The target is a nucleotidyltransferase domain-containing protein from Desulfuromonadia: MLDPKKDQQTQEYVKCVTARISRVLATYPVIAAVYLLGSAAAGSMRDDSDIDIALLPADEQPISLQSRLEMAALLQAELHRVVDIGVITTKNLIYASEAIFKGRRIITVHKDYTEAMEARLLGCYLIFRQDRKVVEESYRAA

The starting design is a 63-residue minibinder: SKEKLKLLENMLKIVIRELKKVIKKAKKAAKKGEYDKEIMDEYKELREERPILIRKIQEVKAQ

A model of the two together, with the target as the first chain:
Amino acid sequence: MLDPKKDQQTQEYVKCVTARISRVLATYPVIAAVYLLGSAAAGSMRDDSDIDIALLPADEQPISLQSRLEMAALLQAELHRVVDIGVITTKNLIYASEAIFKGRRIITVHKDYTEAMEARLLGCYLIFRQDRKVVEESYRAA
Amino acid sequence: SKEKLKLLENMLKIVIRELKKVIKKAKKAAKKGEYDKEIMDEYKELREERPILIRKIQEVKAQ
């Protein structure tokens, strides 16, 4: 059951975290959108909880591991928490679906591109899920 | 230079933390008899990044 006062507290927390994340990531043009995942996205955030974020790249060029590590280190310094950064791709459809379906998109840098990529990734995920379901049912029947 | 060293050292700490996580995920998948290409790709990338960061730290300290 949803509590309206808890929803308001969640929105204030997300606003604060968003501002800090936006400040750190402002110099990274490779980012189209940022998603908050896990307990923070669900409104169950504790003060000492890890922060999980997902990045949607601004174009088809991947965000390098070095850039991701640098962002994580800078964000950990800003937020005083462990920060885990993932990158949304067509190669990690389960992760992409977690970010898009269960996460909260807190920053949108390229709105039209982000919406197009979300639609593409959801389509890819639905095809993947349908294929995966057929394979899993075969294994259970054996 | 001091700020660069601190950033590189923090990045190395993150790589070590992430390696522990991905190894744990790979062990869990292996116990289920499952192969997860994304887990294995992440492991390979992190494993190769660690020595690169160590070298960069050594280079900064030598300056």

The site centres on a target helix running from Leu65 to Gln76, with Val83 and Asp84 on a nearby strand. The binder's first helix lies against the target helix and reaches the strand, while its second helix meets Leu65 and Leu69. Every structure and binding effect described here is computed, not measured. Each trial makes one swap in the parent sequence, the best design up to that point.

## Trial 1: Glu45Tyr

The binder's Glu45, in the second helix, packs against the target's Leu65. With tyrosine there, the design is a poorer predicted binder. No reliable pose emerges, perhaps because the ring is too bulky for this spot.

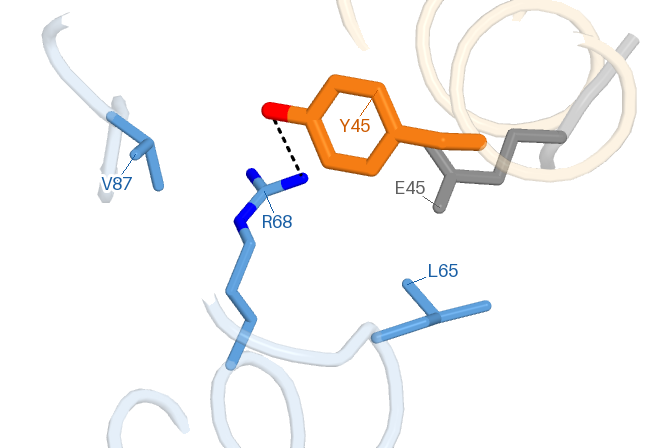
Glu45Tyr near target Leu65, Arg68 and Val87, with the old side chain gray, the new one orange and target residues blue. Only one of the repeated predictions is pictured each time, with dashes for its possible hydrogen bonds; the description keeps to bonds found in a majority of the models.

## Trial 2: Lys37Pro

Lys37, in the binder's second helix, has no lasting contact with the target. Proline gives a better predicted binder and enters the parent sequence. It makes no steady contact either, so any benefit is probably indirect: proline restricts the backbone and can suit the start of a helix.

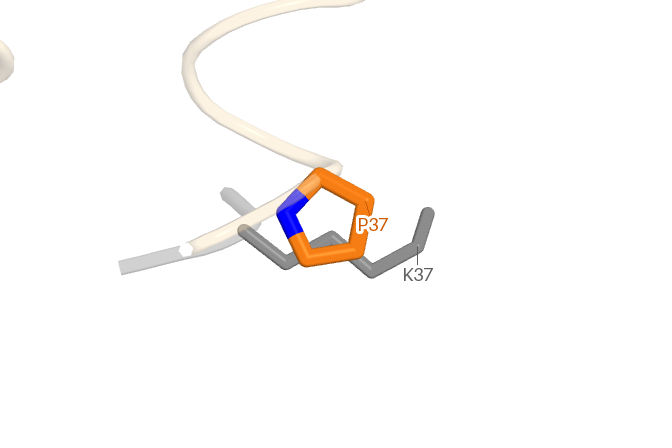
Lys37Pro, with no target residue close enough to draw.

## Trial 3: Asp41Gln

Asp41, a turn further along, also lacks a steady target contact. The glutamine variant is an equally good predicted binder, or nearly so, and is not kept. Gln41 stays off the target. Elsewhere, the binder's Glu18 gains a salt bridge to target Arg68 and Glu45 stops packing on Leu65, to no clear net effect.

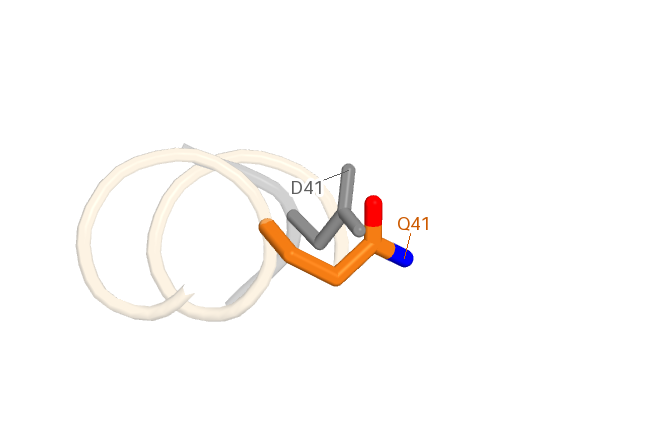
Asp41Gln, with no target residue in drawing range.

## Trial 4: Leu53Tyr

Leu53 sits in the binder's second helix without consistently touching the target. Tyrosine makes a much poorer predicted binder. The model cannot place it with confidence; the larger ring may crowd the interface or disturb the binder's own packing.

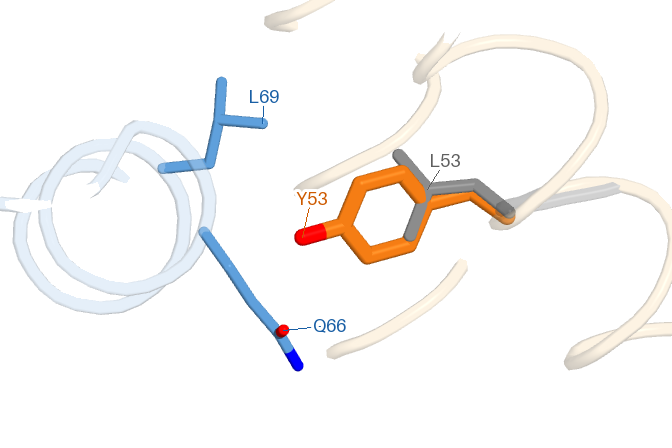
Leu53Tyr laid onto the parent's pose, near target Gln66 and Leu69.

## Trial 5: Leu46Ile

The binder's Leu46 rests against target Leu65. Its isomer isoleucine yields a poorer predicted binder. Ile46 only grazes Leu65, suggesting that branching closer to the backbone puts the hydrophobic bulk in the wrong place.

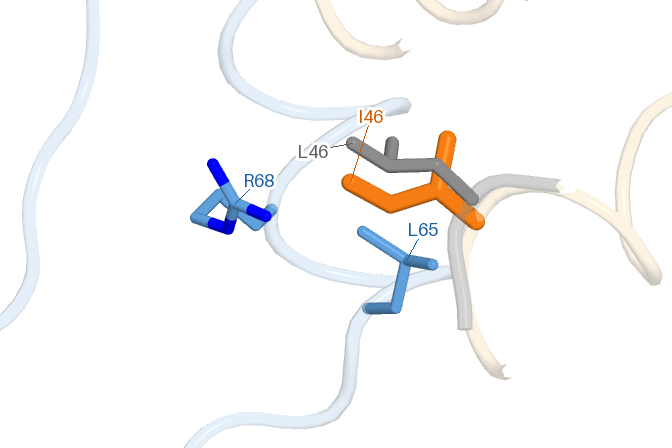
Leu46Ile beside target Leu65 and Arg68.

## Trial 6: Ile14Val

Ile14, in the binder's first helix, nestles among target Leu69, Ala72, Ala73 and Gln76. The valine version is a poorer predicted binder. Val14 keeps the other contacts but misses Gln76, so being a carbon shorter probably leaves this patch underfilled.

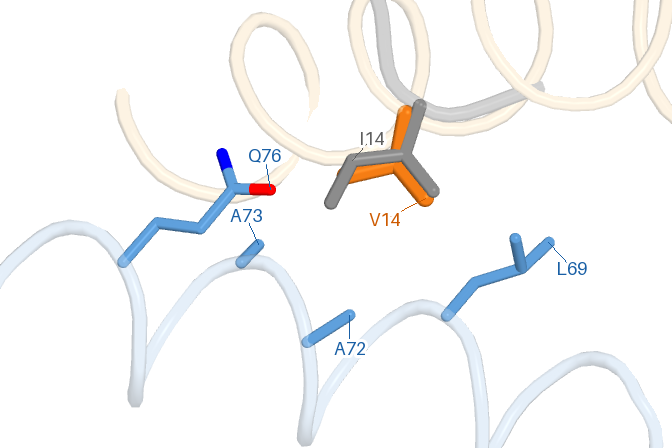
Ile14Val with target Leu69, Ala72, Ala73 and Gln76.

## Trial 7: Glu49Asp

Glu49, on the binder's second helix, lies against target Leu65 and Leu69. Aspartate produces a much poorer predicted binder, with no dependable pose. It keeps the charge but may lack the reach to cover the leucines while holding its carboxylate in water.

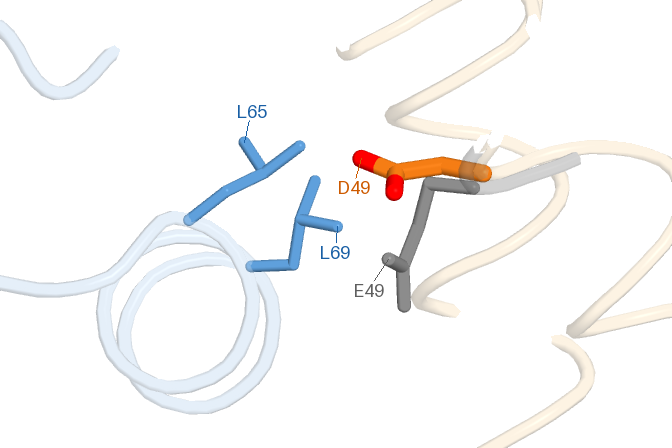
Glu49Asp laid onto the parent's pose, by target Leu65 and Leu69.

## Trial 8: Glu49Leu

The same glutamate, packed against Leu65 and Leu69, now becomes leucine. This is a much poorer predicted binder, again without a trustworthy pose. Hydrophobic neighbours do not guarantee that a hydrophobic swap will fit. Together, the two variants suggest that both glutamate's length and its polar tip matter.

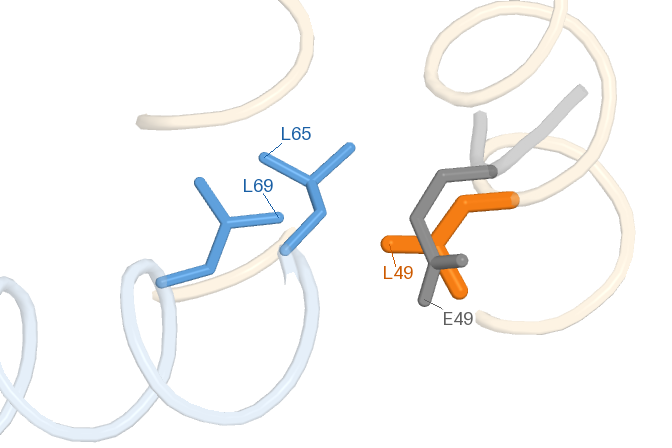
Glu49Leu next to target Leu65 and Leu69.

## Trial 9: Asn10Gln

Asn10, in the binder's first helix, just brushes target Ala73. Glutamine makes neither a better nor a poorer predicted binder, and the parent stays. The longer amide touches Ala73 just as lightly, apparently finding nothing new to engage.

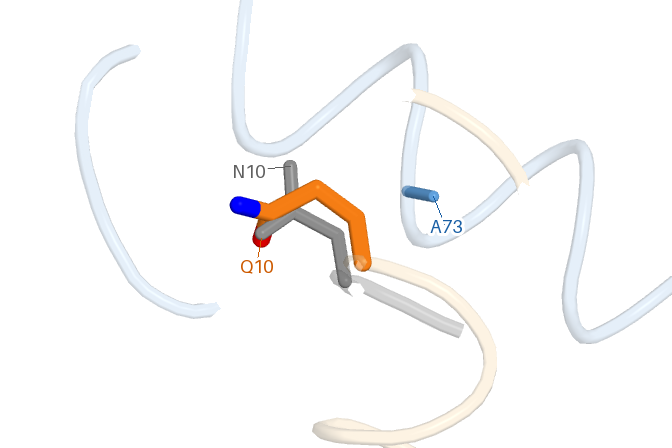
Asn10Gln beside target Ala73.

## Trial 10: Lys56Gln

The binder's Lys56, late in the second helix, makes glancing contact with target Gln66. The swap leaves a poorer predicted binder. Gln56 makes the same faint contact, so the contacts offer no explanation, though lysine's charge or reach may count.

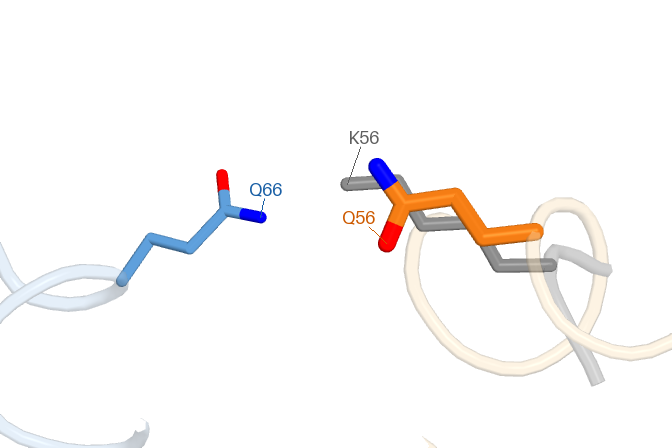
Lys56Gln near target Gln66.

## Trial 11: Val15Ala

Val15, in the binder's first helix, packs against target Leu69. The alanine variant is a better predicted binder and becomes the parent sequence. Ala15 still meets Leu69, although Glu49 no longer does. The binder's Glu18 trades an unfavourable approach to target Asp84 for a salt bridge with Arg68. That bridge brought no clear gain in trial 3, so the benefit may owe more to a snugger fit or to alanine's preference for helices.

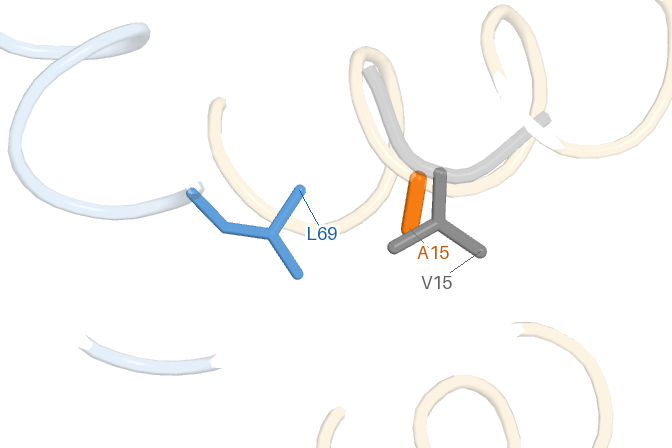
Val15Ala against target Leu69.

## Trial 12: Leu7Asp

Leu7, early in the binder's first helix, contacts target Glu70 and Leu74. With aspartate, the design is a much poorer predicted binder, and its placement becomes uncertain. The swap likely removes hydrophobic cover from Leu74 while setting a negative charge beside Glu70.

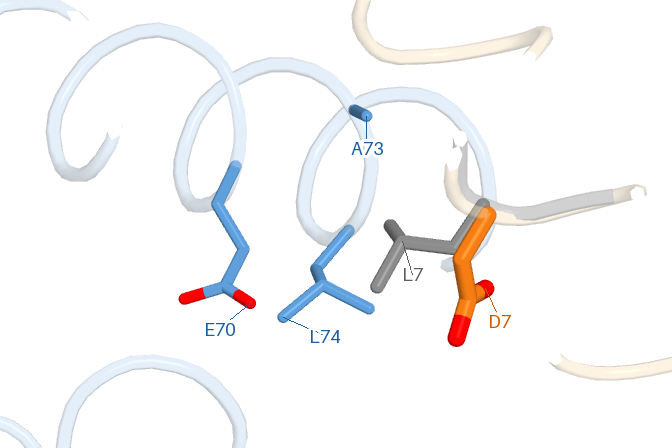
Leu7Asp laid onto the parent's pose, near target Glu70, Ala73 and Leu74.

## Trial 13: Ile14Met

The binder's Ile14 spans target Leu69, Ala72, Ala73 and Gln76. Methionine in its place gives a much poorer predicted binder. Met14 packs only against Ala72, and the binder's Arg17 loses its hydrogen bonds to Gln76 and the Val83 backbone, gaining a salt bridge to target Asp50. Given the valine result, this patch seems to need isoleucine's particular size and shape.

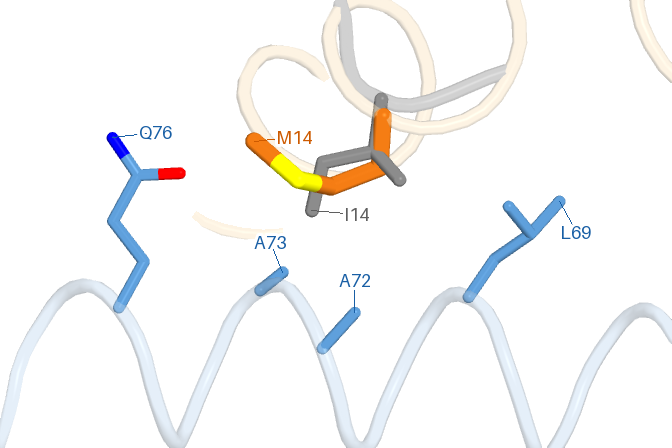
Ile14Met with target Leu69, Ala72, Ala73 and Gln76.

## Trial 14: Glu45Ala

In the current parent, Glu45 only skims target Leu65. Alanine makes a comparable predicted binder and is not carried forward. Ala45 skims Leu65 too. Target Arg68 switches its salt bridge from the binder's Glu18 to Glu42, and Glu18 again lies close to Asp84. The glutamate at position 45 appears dispensable.

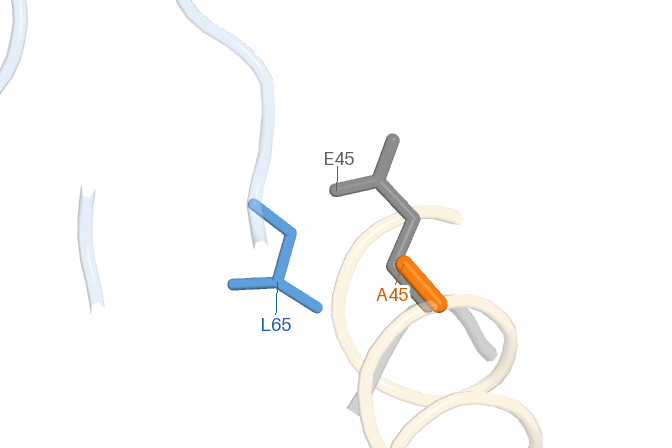
Glu45Ala beside target Leu65.

## Trial 15: Glu45Ile

Isoleucine now replaces Glu45 and its light touch on Leu65. The result is a much poorer predicted binder, even though Ile45 packs against Leu65. The salt bridges shift just as with alanine, so they cannot explain the drop alone. As with tyrosine, a bulky side chain may fit awkwardly here.

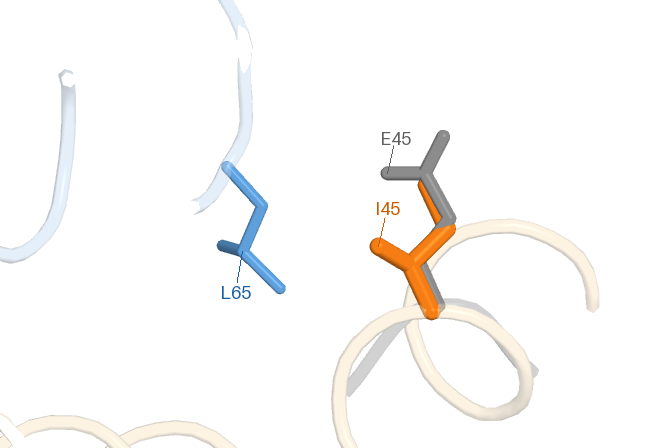
Glu45Ile against target Leu65.

## Trial 16: Asn10Ala

The binder's Asn10 makes only marginal contact with target Ala73. Alanine yields a better predicted binder and joins the parent sequence. Ala10 hardly touches Ala73 either, but neighbouring Met11 now also packs against target Gln66. Since glutamine made little difference, a small, helix-favouring residue may be what helps this helix settle.

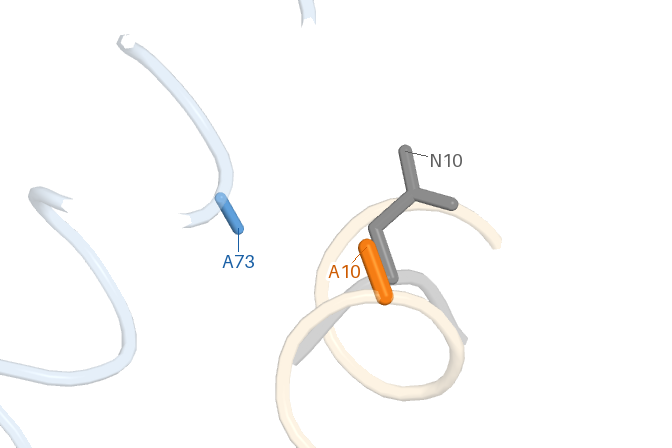
Asn10Ala beside target Ala73.

## Trial 17: Asp41Gln

Asp41 still has no steady target contact in the updated parent. With glutamine, the design is about as good a predicted binder as before, and the swap is not kept. Gln41 remains off the interface, which probably explains the indifference.

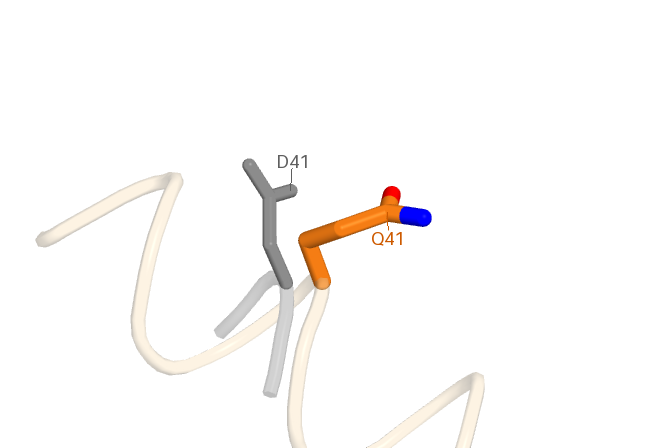
Asp41Gln in the updated parent, with no target residue near enough to draw.

## The resulting design

The best design carries Asn10Ala, Val15Ala and Lys37Pro. It is a much better predicted binder than the start, with a confidently modelled interface.

Its sequence is: SKEKLKLLEAMLKIAIRELKKVIKKAKKAAKKGEYDPEIMDEYKELREERPILIRKIQEVKAQ

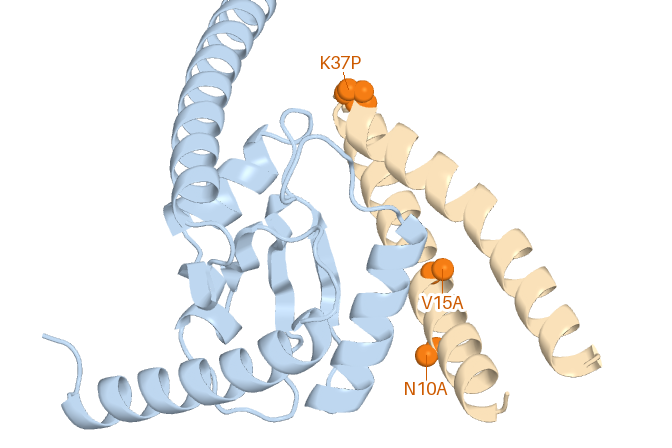
The whole final complex, target pale blue and binder pale orange, with the side chains that differ from the start as orange spheres.

## What this target wants

The predictions favor a closely fitted hydrophobic stripe on the binder's first helix: Leu7 against target Glu70 and Leu74, Met11 against Gln66, Leu69 and Glu70, and Ile14 across Leu69, Ala72, Ala73 and Gln76. Small alanines suit positions 10 and 15.

Charged binder residues extend the modelled interface, though none of Arg17, Glu18 and Lys21 was swapped. Arg17 hydrogen-bonds to target Gln76 and the Val83 backbone, packs against Val82, and joins Lys21 in pairing with Asp84. Glu18 pairs with Arg68.

On the second helix, the predictions favor Leu46 and Glu49 against target Leu65, Lys56, which now hydrogen-bonds to Gln66, and proline at 37. Next to the proline, Glu38 rests on target Lys91 and Asn92.

They disfavor an acid at binder position 7, bulky residues at 45 and 53, and even similar-looking replacements at 14, 46 and 49. Here, shape appears to matter more than added hydrophobic surface.